How can a small helical protein grip a surface where greasy and charged side chains lie side by side? That was the problem posed by the periplasmic component of the mercuric transport protein from Crenothrix polyspora. Its site offered a cysteine-bearing loop, followed by a helix with nonpolar residues and several lysines.

The target sequence: MKNIIFLLLLTQSGFLFAAEQSVVLSIPGMDCPVCPITIKKSLQKVAGVKSVDVSYESKTAAVTFDDQLSGLPDLLKATENVGYSSNLQDGKK

The starting minibinder, 67 residues long: SSSSSAAAAREFAKIKAAIDRLVPVLKDGSDDDIEEARRALEEAGEKSGQPEEYRELFREFVRRIRS

Here is the predicted structure of the unmutated complex.
């Protein structure tokens, strides 16, 4: 009985720190119909990125990622590396 | 008119430059990504009145990715 309880505690402590975060990037240079493809693929290559949803109409990219594998600076650098400056959308206007 | 034609040429040049940036990004991209690029270029060609130029741009793009 005691060994089973100890084993169960070990299995529970060893799982599920899924650190998932979502951000929205503003990308004012997204001014062409193929721009979203480049931006999406550049972000998908960042470690831990789980989904990317690019909106040409609002010039934004919504990114869901594992914040233990990457962070906002990595996302911003990824789009800059392919020629598209971005910043965290702050929700104004 | 010729004003509309000049704007179309400027837009084509911008999109061609964007395609040049897209090539290295999609070298190991999926057929779905390539189809997305095709649809975007087709729409741009229709809006600009230059559908044949944008279709040729897409063919060159595919050749560069698969080469």
């Amino acid at each position: 009985m005691k060994n089973i309880i100890f084993l169960l505690l070990l299995t529970q402590s060893g799982f599920l720190f899924a650190a998932e975060q979502s951000v929205v990037l503003s990308i004012p240079g997204m001014d062409c119909p193929v721009c979203p493809i480049t931006i999406k693929k550049s972000l998908q290559k960042v470690a831990g990125v789980k989904s990317v949803d690019v909106s040409y109409e609002s010039k934004t990219a919504a990114v869901t990622f594992d914040d233990q594998l990457s962070g906002l600076p990595d996302l911003l650098k990824a789009t800059e590396n392919v020629g598209y400056s971005s910043n965290l959308q702050d929700g104004k206007k | 008119s010729s004003s509309s034609s000049a704007a179309a040429a400027r837009e084509f040049a911008k999109i061609k430059a964007a395609i040049d940036r897209l090539v290295p990004v999609l070298k190991d991209g999926s057929d779905d990504d390539i189809e997305e690029a095709r649809r975007a270029l087709e729409e741009a060609g229709e809006k600009s009145g230059q559908p044949e130029e944008y279709r040729e741009l897409f063919r060159e793009f595919v050749r560069r990715i698969r080469s």

Every structure and every effect on binding came from computation, and none from experiment. The binder faced the target with its first two helices. Each variant was built on the best design so far, which I call the reference, and replacements always refer to binder positions.

We began with I to S at position 15 and D to R at position 33. I15 had rested on the target's P33, while D33 formed salt bridges with its K40 and K41. The model reported impaired binding. S15 only grazed the target, and R33, though hydrogen-bonded to its Q44, brought positive charge near its K40. Lost packing and repulsion could both have contributed.

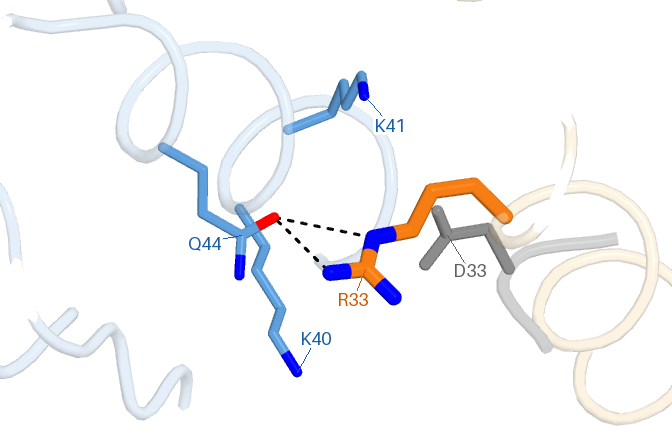
D to R at position 33 near the target's K40, K41 and Q44, with old side chains gray, new ones orange and target residues blue. Here and below, any dashes link polar atoms that lie close in one sampled model; some don't hold up in repeat predictions, and the text doesn't count them.

Next came K to Y at position 14 and I to W at position 19. K14 had hydrogen-bonded to the backbone of the target's D31, and I19 lay against its V34. The pair made the binder far less sticky in the prediction. No reliable pose emerged; perhaps the rings were too bulky.

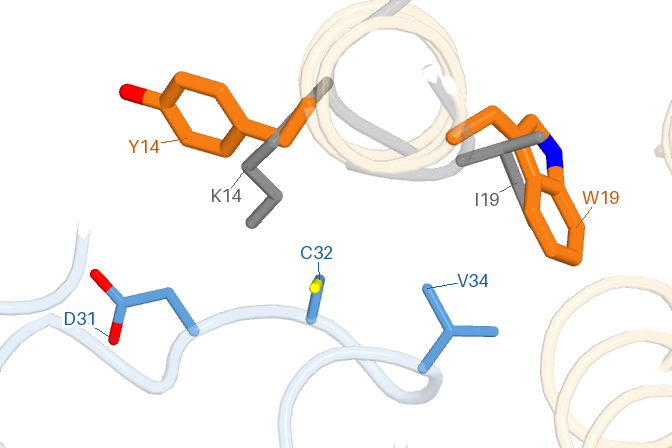
K to Y at position 14 and I to W at position 19, beside the target's D31, C32 and V34.

Another variant carried L to R at position 22 and L to Q at position 41, where the leucines had covered the target's I37 and T38, and its V34, respectively. It fell far below the reference in predicted binding. The model could not place it confidently, plausibly because polar groups now faced a largely greasy patch.

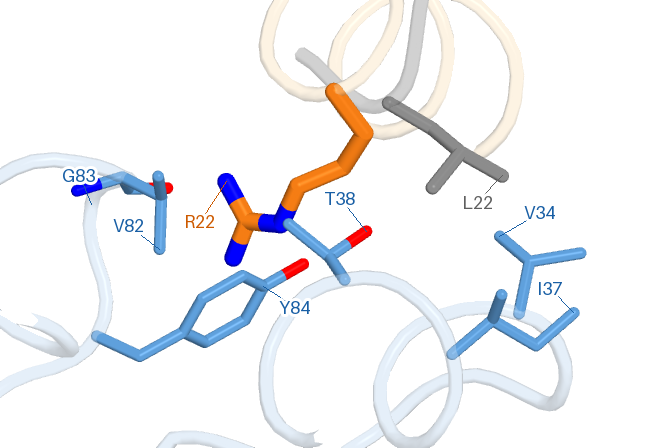
L to R at position 22, laid onto the earlier pose, near the target's V34, I37 and T38.

D to T at position 33 and L to R at position 41 again changed the partners of the target's lysines and V34. With both in place, the binder was expected to bind much more loosely. Its pose was uncertain. Removing an acid and putting a charge beside valine were both plausible costs.

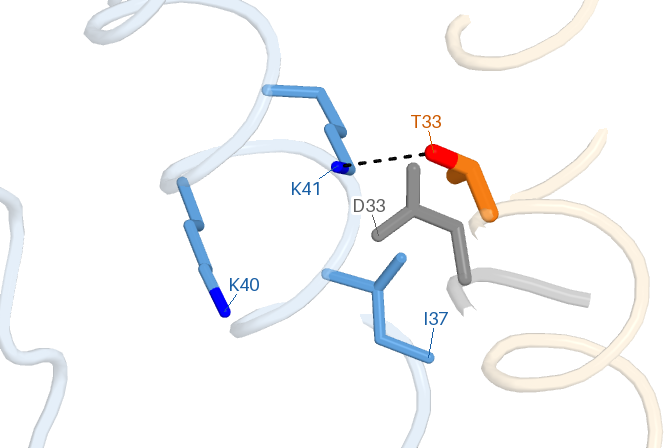
D to T at position 33, with the target's I37, K40 and K41.

K to N at position 14 changed the contact with the target's D31, and A to R at position 40 the contact with its P33. Per the model, affinity probably stayed about the same, so the reference stood. N14 hardly reached D31, but R40 hydrogen-bonded to the P33 backbone and lay along the target's V34, P36 and I37, possibly compensating.

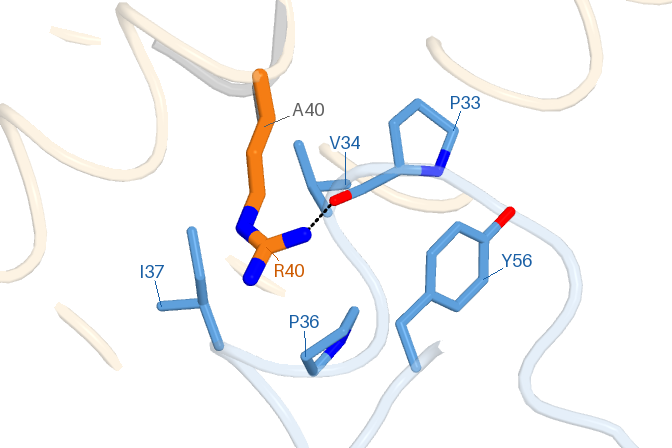
A to R at position 40, with the target's P33, V34, P36 and I37.

Then came I to W at position 15, facing the target's P33, and V to S at position 25, which had touched its K41, K45 and V82. The computed result was severely impaired binding. There was no trustworthy pose, so crowding at one site and lost packing at the other remained guesses.

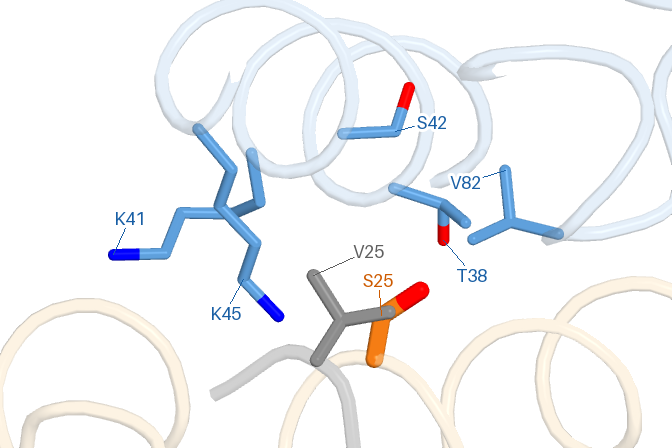
V to S at position 25, near the target's K41, K45 and V82.

L to Y at position 26 and L to I at position 41 altered leucines resting on the target's K41 and V34. The binder was predicted to be less sticky. Y26 still met K41, but I41 nearly lost V34, suggesting that side-chain shape mattered even between isomers.

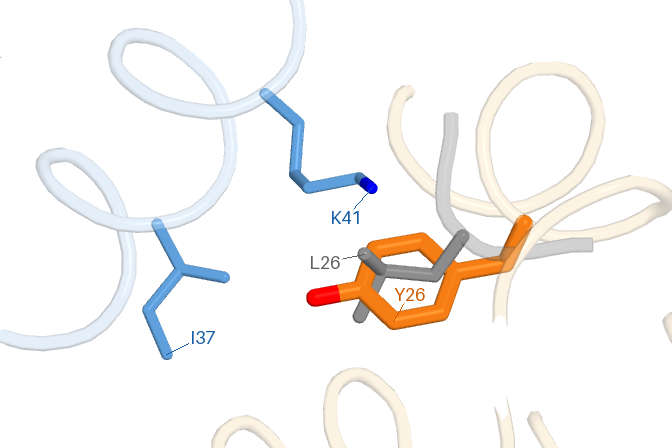
L to Y at position 26, beside the target's I37 and K41.

K to H at position 14 came with L to K at position 22, changing contacts with the target's D31, I37 and T38. This variant underperformed the reference in modelled binding. The binder shifted, H14 scarcely touched D31, and K22 lay against the target's Y84. The new charge may have been unwelcome on the patch leucine had covered.

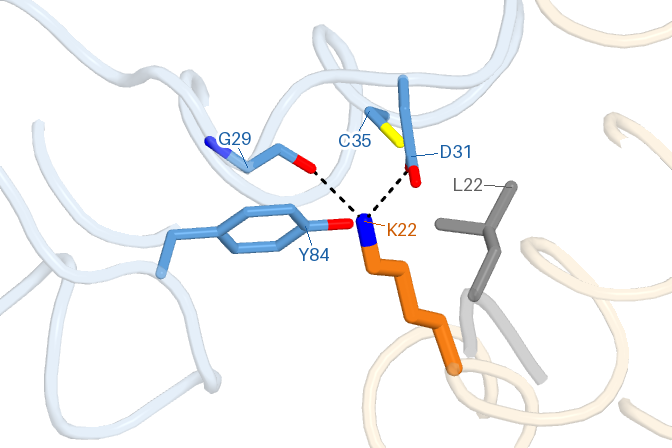
L to K at position 22, with the old binder laid onto the new pose, near the target's D31, C35 and Y84.

K to N at position 14 returned with A to F at position 40, again opposite the target's D31 and P33. Now the binder was expected to hold far more loosely, and it found no dependable pose. Only position 40 differed from the earlier N14 variant, so a rigid ring apparently fitted poorly where flexible arginine had been accommodated.

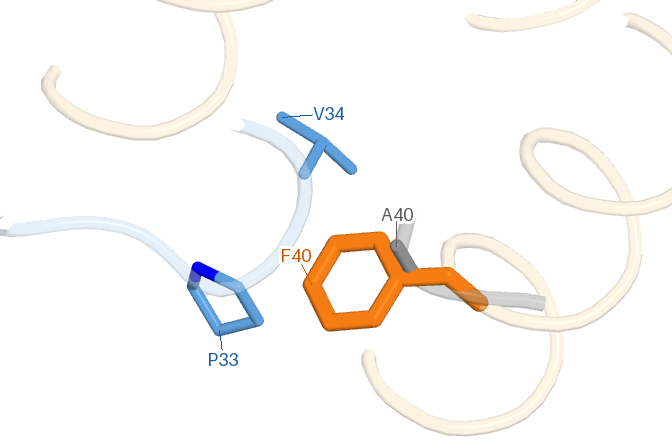
A to F at position 40, facing the target's P33 and V34.

I to A at position 15 and L to Y at position 26 changed residues lying on the target's P33 and K41. Per the model, they probably lowered affinity. Y26 reached the target's I37 as well as K41, but A15 made little contact and the binder's I19 left the target's V34. Alanine may have been too short.

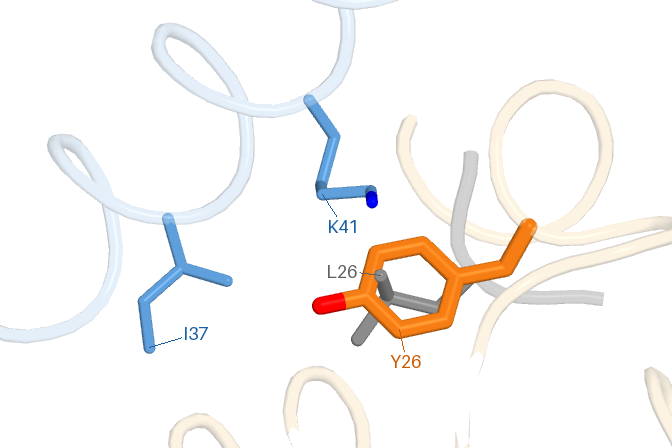
L to Y at position 26, with the target's I37 and K41.

We then saw E to F at position 11, which had only brushed the target's P33, and I to E at position 34, which had no lasting contact. Predicted binding was impaired. F11 settled on the target's C32 and P33, and E34 stayed clear. The binder's K14 lost its hydrogen bond and I19 its packing, perhaps outweighing the gain.

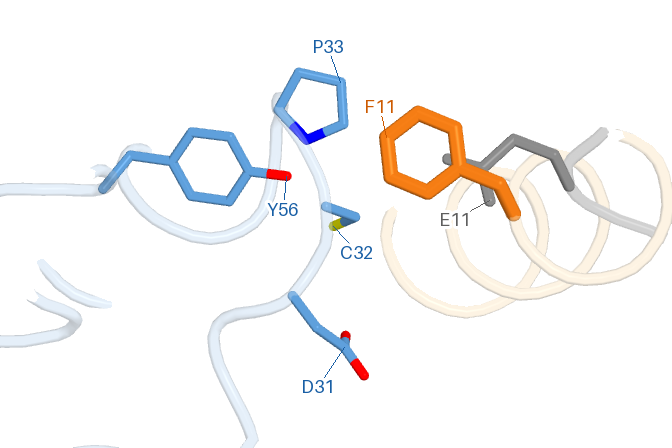
E to F at position 11, near the target's D31, C32 and P33.

I to L at position 19 and V to L at position 25 changed residues touching the target's V34 and its K41, K45 and V82. They made the binder stickier in the prediction, and both entered the reference. L19 kept V34, while L25 spanned K41, S42 and K45. The binder's A18 also gained packing on V34 and a backbone hydrogen bond to the target's T38. The helix seemingly sat more snugly, though neither replacement could claim sole credit.

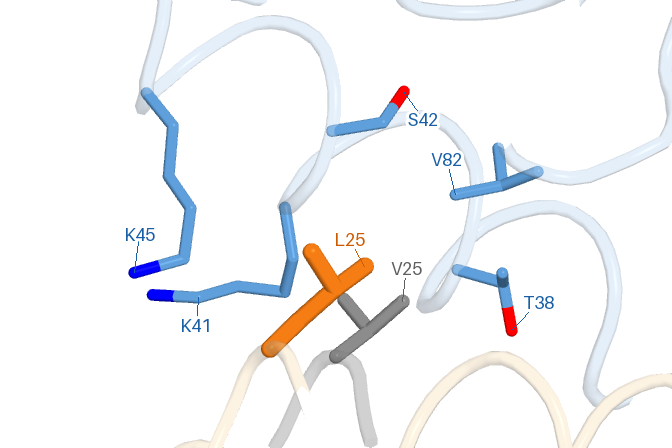
V to L at position 25, among the target's K41, S42, K45 and V82.

Next were I to N at position 15 and E to M at position 36. I15 now touched the target's C32, P33 and V34, while E36 lay on its I37 and paired with its K40. The variant outperformed the reference in computed binding and replaced it. M36 kept only the packing, but N15 hydrogen-bonded to the V34 backbone. An amide satisfying a backbone group may have repaid the lost salt bridge.

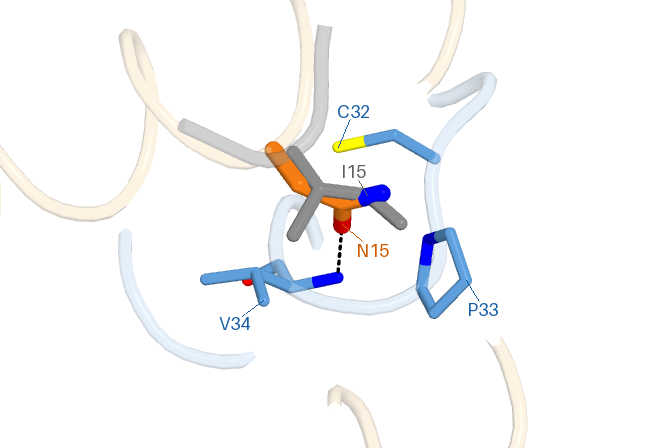
I to N at position 15, with the target's C32, P33 and V34.

S to P at position 2, away from the interface, came with M to E at position 36, on the target's I37. The binder was predicted to bind more tightly, and this became the reference. E36 regained its salt bridge to the target's K40, a likely contributor, although an indirect effect of P2, which made no steady contact, could not be excluded.

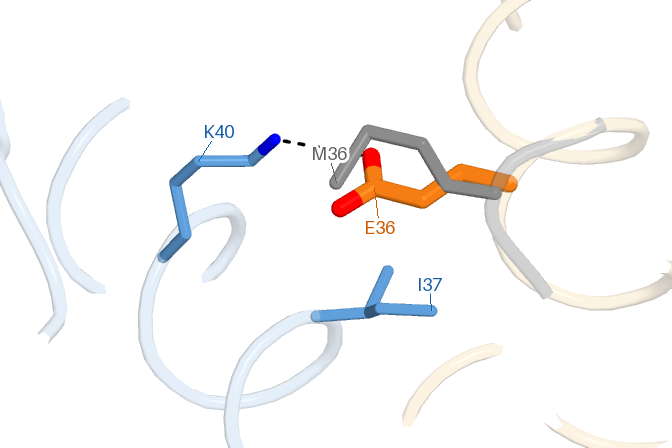
M to E at position 36, beside the target's I37 and K40.

A to I at position 18 and L to T at position 26 followed. A18 had sat against the target's V34 and T38, and L26 against its K41. Per the model, affinity probably dropped sharply. T26 kept K41, while I18 touched the target's C32, V34 and C35 but lost the hydrogen bond to T38. Its bulk may have propped the helix away.

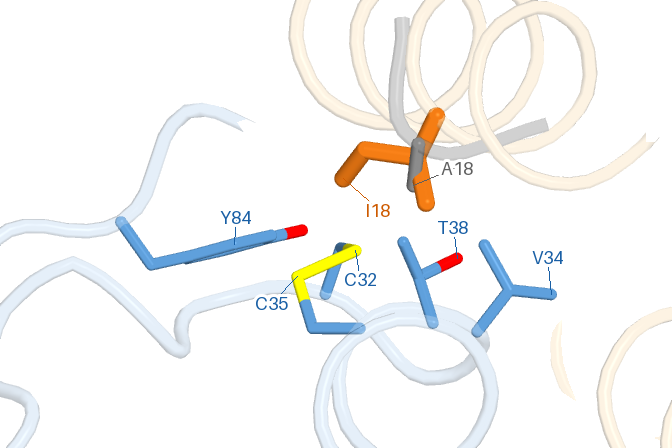
A to I at position 18, near the target's C32, V34, C35 and T38.

K to E at position 14 changed a lysine by then salt-bridged to the target's D31, and A to L at position 37 an alanine skimming its I37. The model indicated impaired binding. L37 gained packing on the target's V34 and I37, but E14 set acid beside acid, which likely cost more.

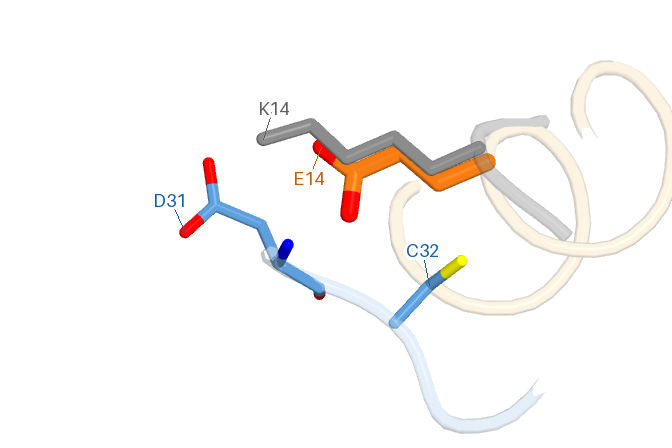
K to E at position 14, with the target's D31 and C32.

A to M at position 18 and L to S at position 19 changed neighbors that both lay on the target's V34. The modelled binder became much less sticky. M18 reached to the target's C32 and Y84, and S19 kept little contact, so uncovering V34 was a plausible cause.

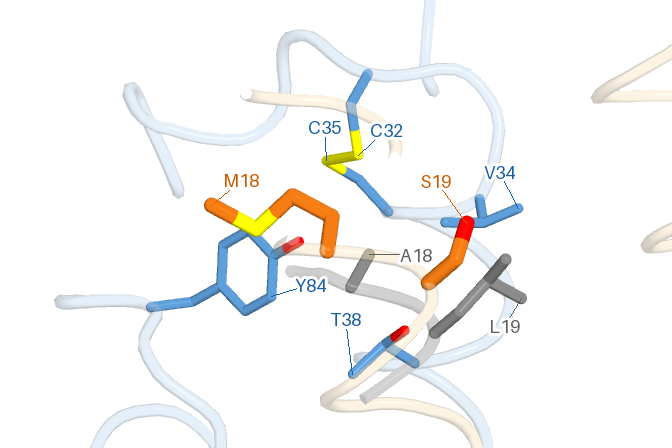
A to M at position 18 and L to S at position 19, near the target's C32, V34 and Y84.

R to Y at position 21 accompanied L to Y at position 25. R21 had hydrogen-bonded to the backbone of the target's V82, and L25 had covered its K41, S42 and K45. The variant trailed the reference in predicted binding. Both rings packed on the target, but that hydrogen bond vanished and the binder's L22 and L26 lost contacts, perhaps through crowding.

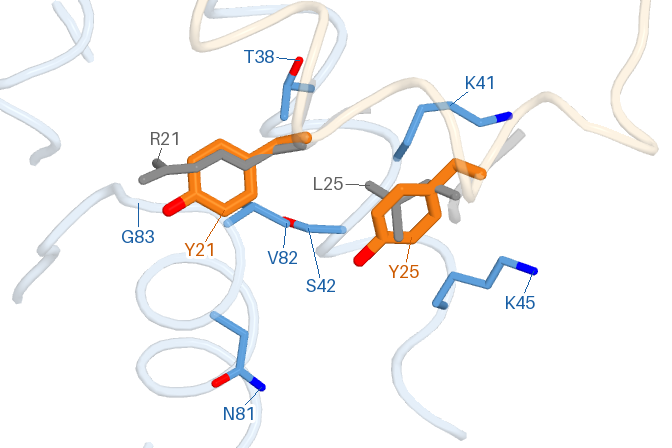
R to Y at position 21 and L to Y at position 25, near the target's K41, K45 and V82.

L to M at position 19, on the target's V34, came with V to I at position 62, outside the interface. The binder was expected to bind far more loosely. M19 still met V34, I62 stayed away, and only the binder's E11 lost its contact with the target's P33. The contacts did not explain so large a drop.

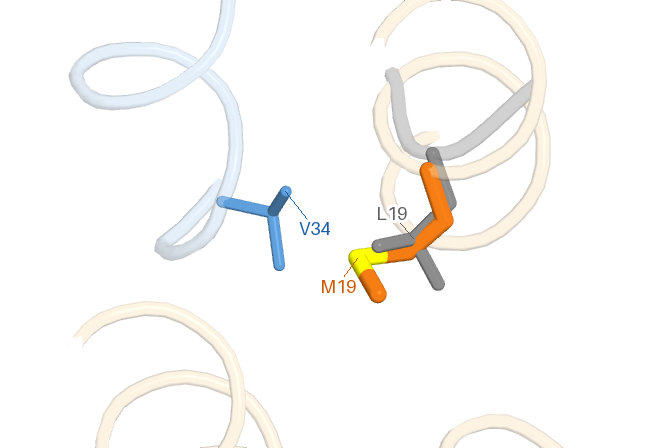
L to M at position 19, against the target's V34.

The best design was therefore the reference carrying P2, N15, L19 and L25, with E36 restored. Its modelled interface was confident, and its predicted binding far exceeded that of the start.

Its sequence: SPSSSAAAAREFAKNKAALDRLVPLLKDGSDDDIEEARRALEEAGEKSGQPEEYRELFREFVRRIRS

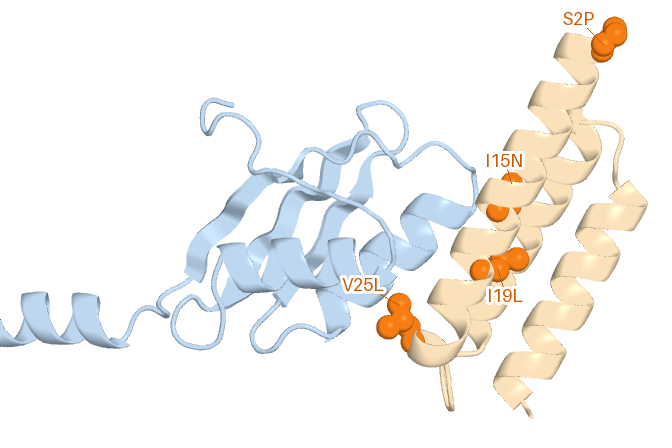
The final complex, with the target pale blue, the binder pale orange and side chains differing from the start as orange spheres.

So what did this target want? Remembering that replacements came in pairs, the predictions favored a close nonpolar cover over the target's V34 and I37, built from small A18 and leucines at binder positions 19, 22 and 41. They favored leucines at 25 and 26 along the target's K41, and hydrogen bonds from the binder's N15 and R21 to the target's backbone. They also favored complementary charges: the binder's K14 by the target's D31, and its D33 and E36 by the target's K41 and K40. Position 40 accepted alanine or, in one pairing, arginine. What the predictions argued against was like charges face to face, polar residues in the nonpolar cover, larger side chains at position 18, and aromatic rings at the interface positions where they were tried.